# Design review: a minibinder against a Bacillota ASCH domain-containing protein

The target is an ASCH domain-containing protein from Bacillota.

Target sequence: MKLWDAPFNSIKNGSKTIEMRLNDEKRSTIKVNDVIVFTNISTGDKIKTKVDNLYKYKTFEELYNNHDKISIGYKIDETASFEDMYNYYSKEDIDKYGVVGIEVRVI

Starting binder: HLSLKQKEALSPFSIMEGLIKDAKKDKKLKEIFLENMFKAQSLFEKHPEELKPLDVLFAKFERAMNYIYDGDF

In silico complex, binder last:
Amino acid sequence: MKLWDAPFNSIKNGSKTIEMRLNDEKRSTIKVNDVIVFTNISTGDKIKTKVDNLYKYKTFEELYNNHDKISIGYKIDETASFEDMYNYYSKEDIDKYGVVGIEVRVI
Amino acid sequence: HLSLKQKEALSPFSIMEGLIKDAKKDKKLKEIFLENMFKAQSLFEKHPEELKPLDVLFAKFERAMNYIYDGDF
């Protein structure tokens, strides 16, 4: 998975533990104990993580209500809004696939 | 009132804002988005204290990069 420098470093230091995606065909194959490699787009650095849990929801609103904003990758001075995810995913796709919070831990 | 460096940072943000929904689907628009991400990052590295009030706006585009390139596992 590819991340910019700040989100990448948040996973690396352990403050961001939840990666958010559609539970589409590709993501639905992810299992607990799988290894996910994150790549820093800005530096090319890579880190290995293990999937500790998968949290499935119908909407990003439900996901945001069940996980704190730091763990999903917001900065402490940001306002977290599930509506931010509509910039990247259509309501049609969200309704079709649902969403997944992928809990990861650096190994 | 915005400083001169704050005004300079708004140009790449404006370009990225215009592309944020379409760049995912188009390789050329991804390249333009990425170019402007590096430009904005360079300005923040050179002028961190002056551009600090724009950190939250930059964070929006930092998150957008995660999803513009979301096809890669």

All structures and binding outcomes described here come from computation, with no experimental measurement behind them.

## Along the binder's fourth helix

The first variant is E62V/Y67D/F73Y. In the starting design, binder E62 lies against target W4 and forms a salt bridge with K75. Binder Y67 hydrogen-bonds to the backbone of target M20 amid R21, M85, Y88 and Y89, while the terminal F73 nestles among target M1, K26, R27, I30 and I36.

The variant comes out far behind in the prediction, and the start remains the reference, the design on which further mutations are made. No reliable bound structure emerges. Trading an enclosed aromatic ring for a short carboxylate at position 67 is a plausible cause, but the three mutations cannot be separated.

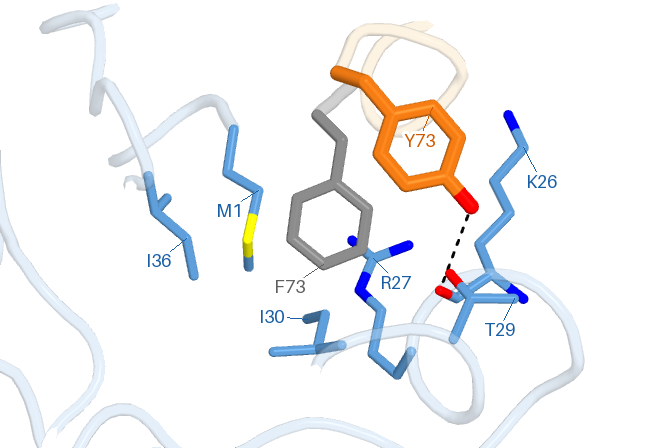
F73Y near target M1, K26, R27, I30 and I36, with the old side chain in gray, the new one in orange and target residues in blue. The close-ups each come from a single predicted structure, whose polar contacts are dashed; the discussion ignores those that don't recur across predictions.

V56N/G71N alters positions toward either end of helix 4, where V56 rests on target E78 and G71 makes a backbone hydrogen bond to target K26. Predicted affinity increases, and this becomes the reference. Binder N56 stays against target E78 and adds a hydrogen bond to K75, although binder E62 loses its salt bridge to that lysine. N71 keeps the backbone bond. An amide may suit the charged surroundings of position 56 better than valine, though neither mutation is tested alone.

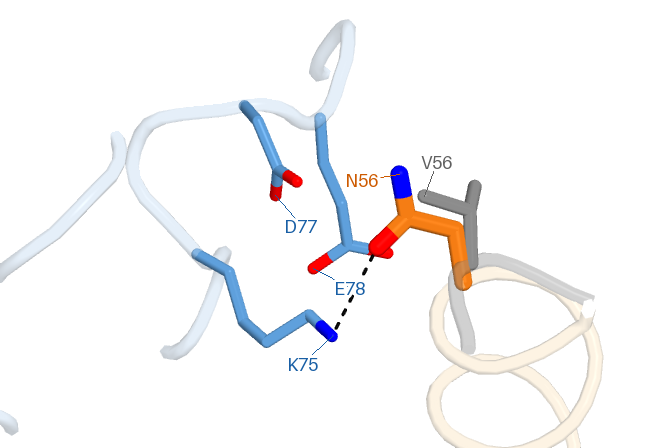
V56N beside target K75, D77 and E78.

In M37E/N66R/D72F, the residues replaced are M37, which reaches from helix 2 to target W4; N66, which touches target L3; and D72, which pairs with target K2. The combination is predicted to diminish binding sharply and is dropped. Without a trustworthy pose, the cause is uncertain: it could be a charge against the tryptophan, an arginine near target R21, the lost salt bridge, or some mixture.

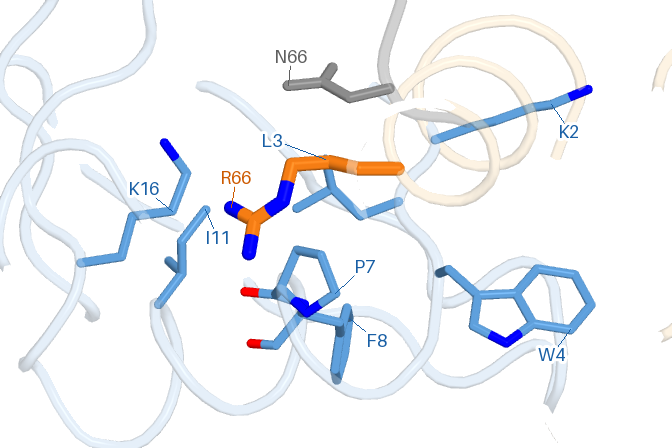
N66R, with the variant superimposed on the earlier design's pose, near target K2, L3, W4 and P7.

E62M/N66Q comes next. Binder E62 now sits against target W4 and P7 and hydrogen-bonds to the A6 backbone, and binder N66 still touches target L3. This variant underperforms in silico and is set aside. M62 covers target W4, A6 and P7 without the hydrogen bond, Q66 gains no new partner, and binder V56N/G71N neighbors aside, M65 and Y69 lose touch with target I41 and K2, respectively. The missing bond and looser packing may both contribute.

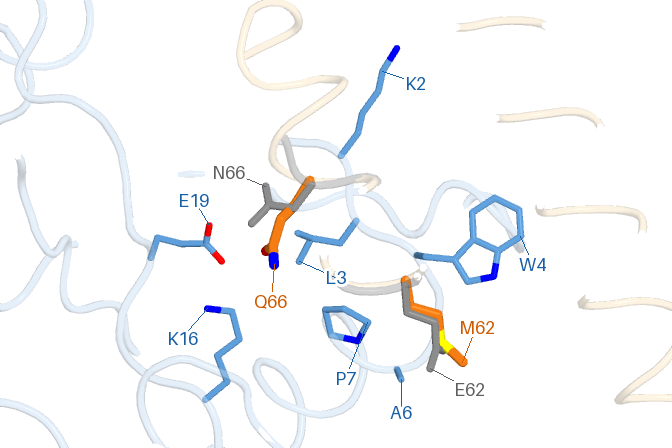
N66Q and E62M with target L3, W4, A6 and P7.

R63M/N66D replaces the same asparagine beside target L3, along with an arginine that lies on target Y74 and forms a salt bridge with E78. The result is expected to be a weaker binder, so the reference stands. M63 keeps the tyrosine contact but cannot pair with the glutamate. D66 gains a salt bridge to target R21 while approaching the like-charged E19. The lost charge at position 63 may be responsible, so this does not rule out an acid at 66.

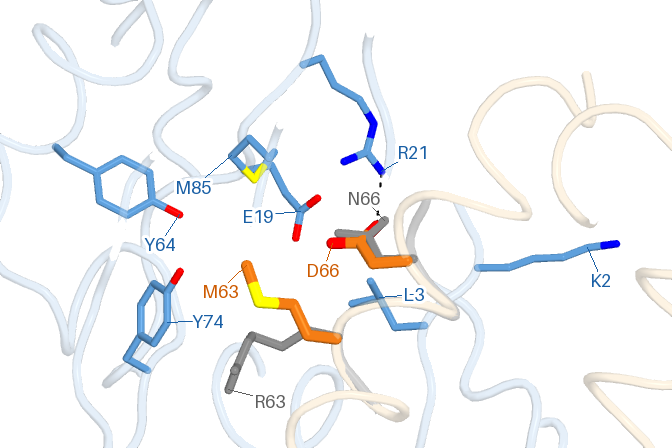
N66D and R63M among target L3, E19, R21 and Y74.

N56Y/D70E changes two polar sites. Binder N56 contacts target K75 and E78. Binder D70 forms salt bridges with target R21 and R27, hydrogen-bonds to Y89 and sits near the acidic D24. Predicted affinity is essentially unchanged, and neither mutation is kept. Y56 finds no lasting partner, whereas E70 preserves the salt bridges and the tyrosine bond. Either acid appears to fit position 70, although a gain there could be masking a loss at 56.

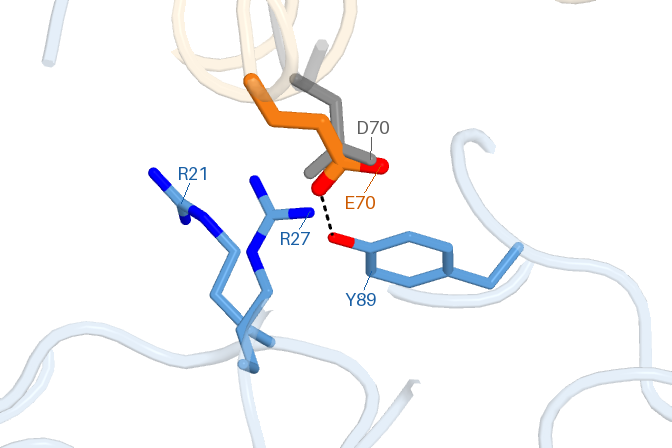
D70E with target R21, R27 and Y89.

N66G, on its own, removes the side chain that touches target L3. It outperforms the reference in silico and takes its place. The backbone of G66 hydrogen-bonds to target R21, a bond that N66 makes in the starting design but lacks after V56N/G71N. The asparagine side chain probably contributes little, and removing it may let the helix settle against the arginine.

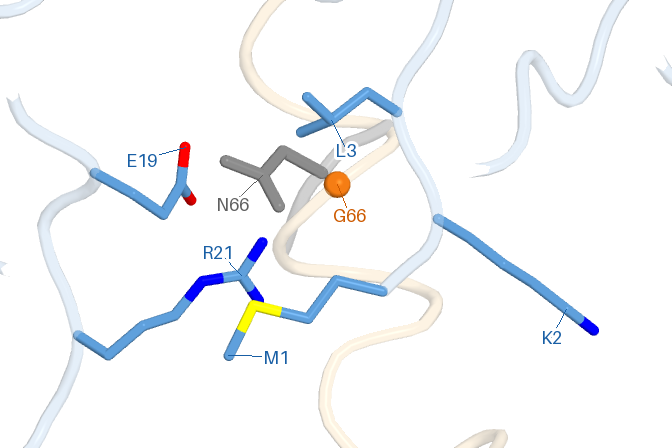
N66G near target L3, E19 and R21.

N71Q lengthens a binder residue that only grazes target K26 and R27. Predicted affinity decreases, so N71 stays. Q71 makes a backbone hydrogen bond to target K26, but the bonds from binder G66 to target R21 and from binder Y67 to target M20 disappear. The longer side chain may shift the helix at the expense of its more central contacts.

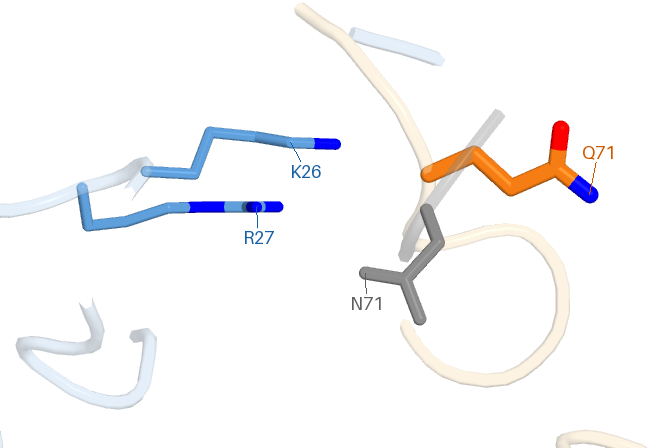
N71Q beside target K26 and R27.

R63K/A64V changes adjacent binder residues: R63 contacts target Y74 and E78, and A64 rests on target Y88. The pair comes out behind in the prediction and is not retained. K63 keeps the salt bridge but leaves Y74, and V64 still meets Y88. On helix 1, binder I20 and K21 lose their contacts with target Y88 and N87, which suggests a small change in how the binder sits.

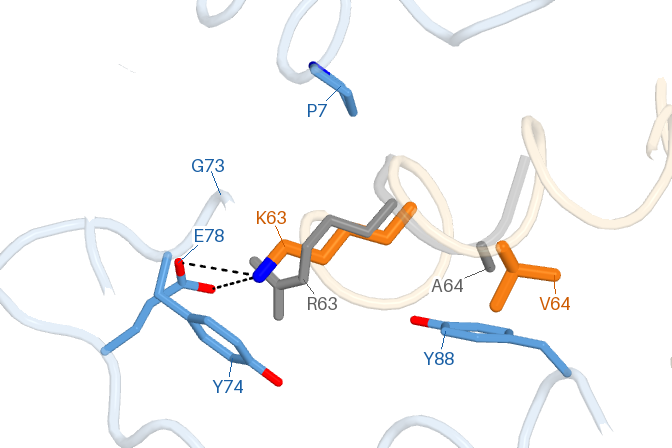
R63K and A64V with target Y74, E78 and Y88.

## The surfaces around target W4, K2 and Y88

P12I/E17Q/M65V combines two helix 1 positions that have no persistent target contact with a helix 4 methionine lying against target W4 and I41. The set is predicted to boost binding, and all three mutations enter the reference. I12 remains free of steady contacts, Q17 brushes target N87, and V65 stays on target W4, while binder L34 now reaches target I41. The smaller valine may allow closer packing, but the helix 1 mutations could matter as much.

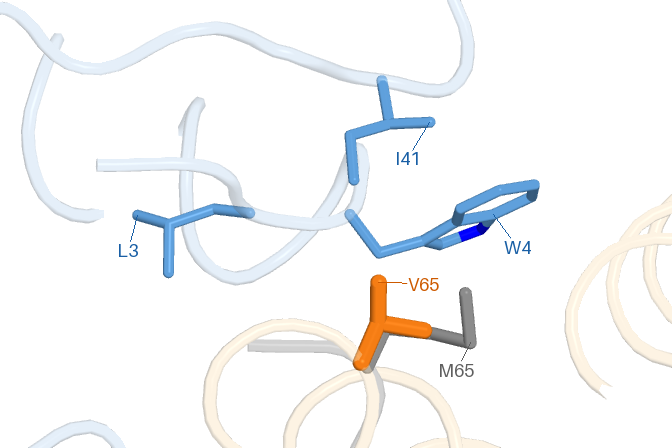
M65V next to target L3, W4 and I41.

D72E extends the binder acid that leans on target K2 and pairs with its charge. The prediction puts it level with the reference, which keeps D72. E72 also forms the salt bridge, suggesting that the flexible lysine accepts either length of acid.

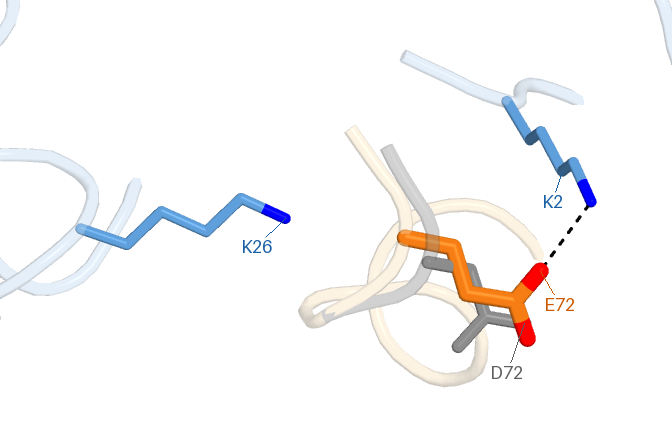
D72E with target K2 and K26.

K21I/V65I/Y67M spans helices 1 and 4. Binder K21 hydrogen-bonds to the backbone of target Y86 and touches N87, and binder V65 meets target W4. Binder Y67 occupies its site among target R21, M85, Y88 and Y89, bonded to the M20 backbone.

The variant underperforms in silico and is discarded. I21 touches target Y88, and I65 reaches target L3, W4 and I41. M67 keeps its hydrophobic neighbors but loses target R21 and the M20 bond. The added nonpolar contact seemingly fails to repay the lost hydrogen bonds, though no single mutation can be blamed.

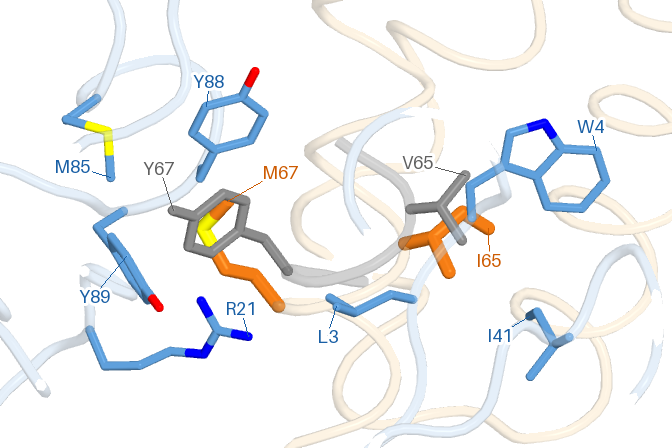
Y67M and V65I among target W4, R21, I41, M85, Y88 and Y89.

## Target E78, R21 and the flanking aromatic contacts

R63L/D70L puts leucine at two charged positions. Binder R63 contacts target Y74 and E78, and binder D70 engages target R21, R27 and Y89. Predicted affinity decreases steeply, and the reference holds. L63 touches target P7 instead, L70 has no stable partner, and binder N56 loses its hydrogen bonds to target K75 and D77. Removing salt bridges at both sites probably leaves helix 4 poorly anchored.

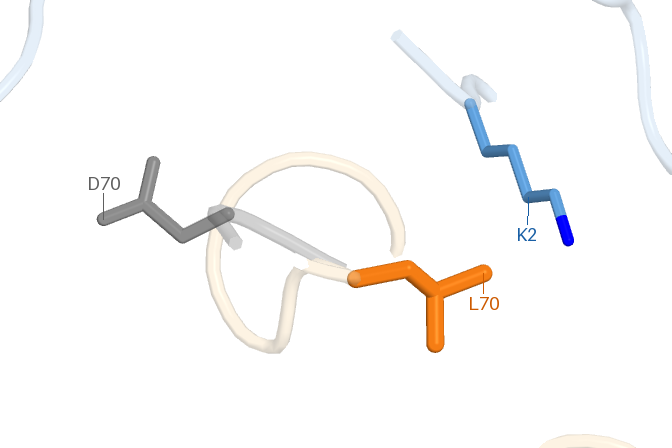
D70L, with the old binder superimposed on the new pose, and target K2.

L34N makes a polar substitution on helix 2, where the leucine touches target W4 and I41. It performs about as well as the reference in silico and is not adopted. N34 only skims those residues, while binder F73 gains contacts with target R21, I30 and I36. The leucine's packing appears dispensable, unless those distant gains compensate for it.

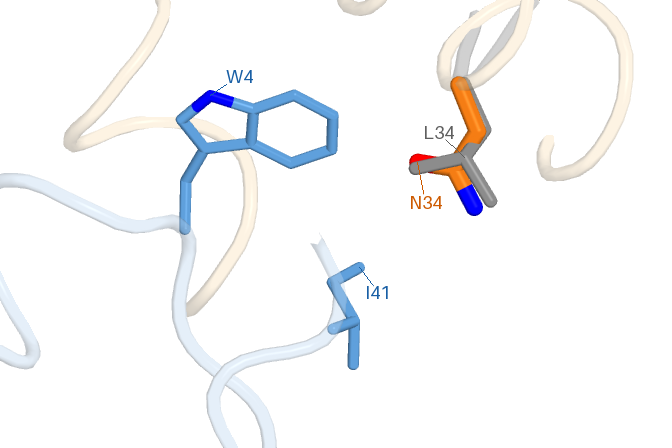
L34N beside target W4 and I41.

R63K now appears alone, replacing the arginine at target Y74 and E78. Predicted binding holds steady, and R63 is kept. The lysine gives up the tyrosine contact but preserves the salt bridge, which suggests that charge is the more important contribution here.

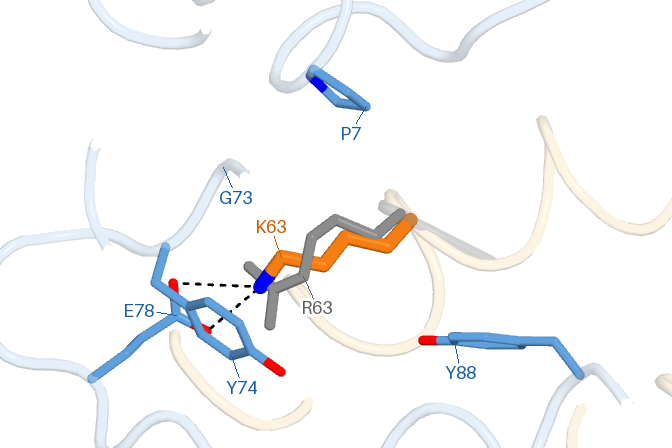
R63K near target Y74 and E78.

A64V, also alone, enlarges the alanine facing target Y88. It comes out even in the prediction and is not carried forward. V64 touches the same ring and gains no other partner. R63K and A64V are thus each tolerated here, although the pair falls behind on an earlier reference. The contacts do not settle whether the combination or the background makes that difference.

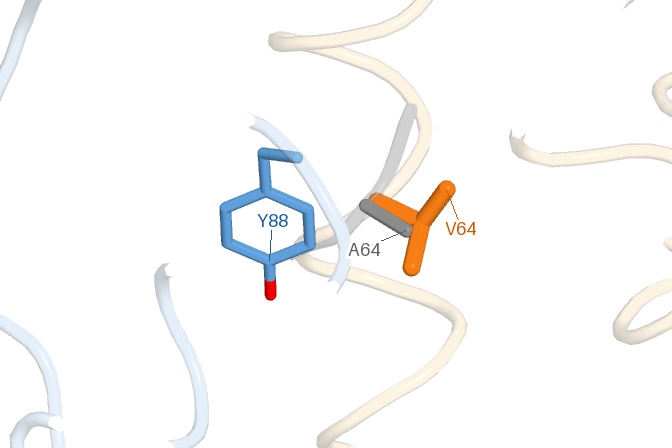
A64V against target Y88.

R63L by itself removes the charge from the binder residue at target Y74 and E78. This variant is expected to be a weaker binder and is rejected. L63 lies against target P7 and Y88, the salt bridge is gone, and binder N56 again loses its hydrogen bonds. Together with the lysine and methionine variants, this points to a preference for positive charge. The predicted loss is smaller than for R63L/D70L, implying that D70L carries its own cost in that pair.

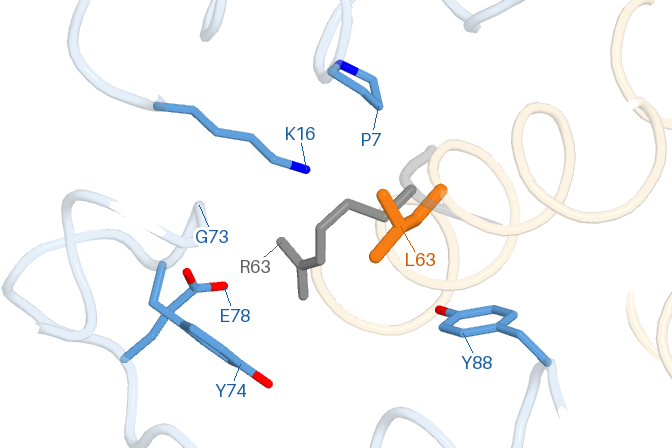
R63L among target P7, Y74, E78 and Y88.

G66E restores a side chain where the binder's glycine makes only a backbone hydrogen bond to target R21. It comes out ahead in the prediction and becomes the reference. E66 lies along target L3 and forms a salt bridge with R21, despite the nearby negative charge of target E19. Binder F73 also gains contacts with target R21, I30 and I36. The salt bridge and packing probably outweigh the repulsion. Aspartate makes similar contacts in R63M/N66D, where any benefit may be hidden by the loss of R63.

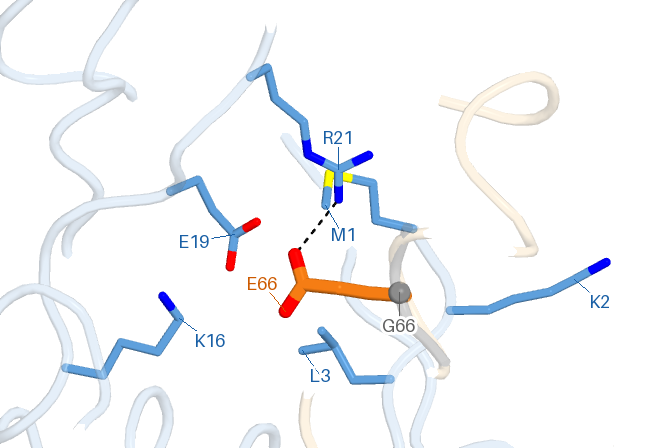
G66E with target L3, E19 and R21.

## The complete interface

The G66E variant is the best design overall and is expected to be a far stronger binder than the start. It carries P12I/E17Q/V56N/M65V/N66E/G71N, and its interface is modelled with confidence.

Final binder: HLSLKQKEALSIFSIMQGLIKDAKKDKKLKEIFLENMFKAQSLFEKHPEELKPLDNLFAKFERAVEYIYDNDF

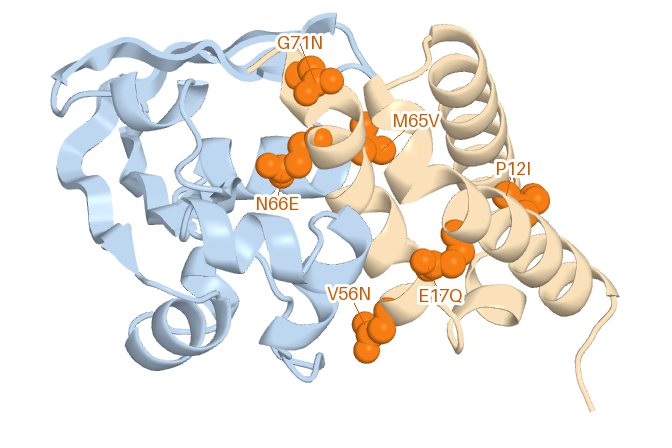
The whole final complex, with the target in pale blue, the binder in pale orange and side chains that differ from the start as orange spheres.

The predictions favor a binder whose fourth helix complements the target's charges. That means arginine or lysine at binder position 63 for target E78, glutamate at 66 for target R21, an acid at 70 for target R21 and R27, and either acid at 72 for target K2. Single mutations give the clearest support at 63 and 66. Asparagines at 56 and 71 are favored as a pair.

The modelled packing centers on binder Y67, whose ring sits among target M85, Y88 and Y89 while it bonds to the M20 backbone, and binder F73, against target M1, I30 and I36. Both aromatics are worth preserving, though neither is mutated alone. Target W4 is covered by binder M37, F38, Q41, E62 and V65, and target Y88 accepts alanine or valine at binder position 64. On helix 1, polar Q17, K21 and K24 supply hydrogen bonds to the target stretch from Y86 to Y88.

The predictions disfavor an uncharged residue at binder position 63, leucine at 70 and glutamine at 71, as well as the combinations that replace Y67 or put arginine at 66. More broadly, they argue against trading the salt bridges and hydrogen bonds at the center of this interface for hydrophobic bulk.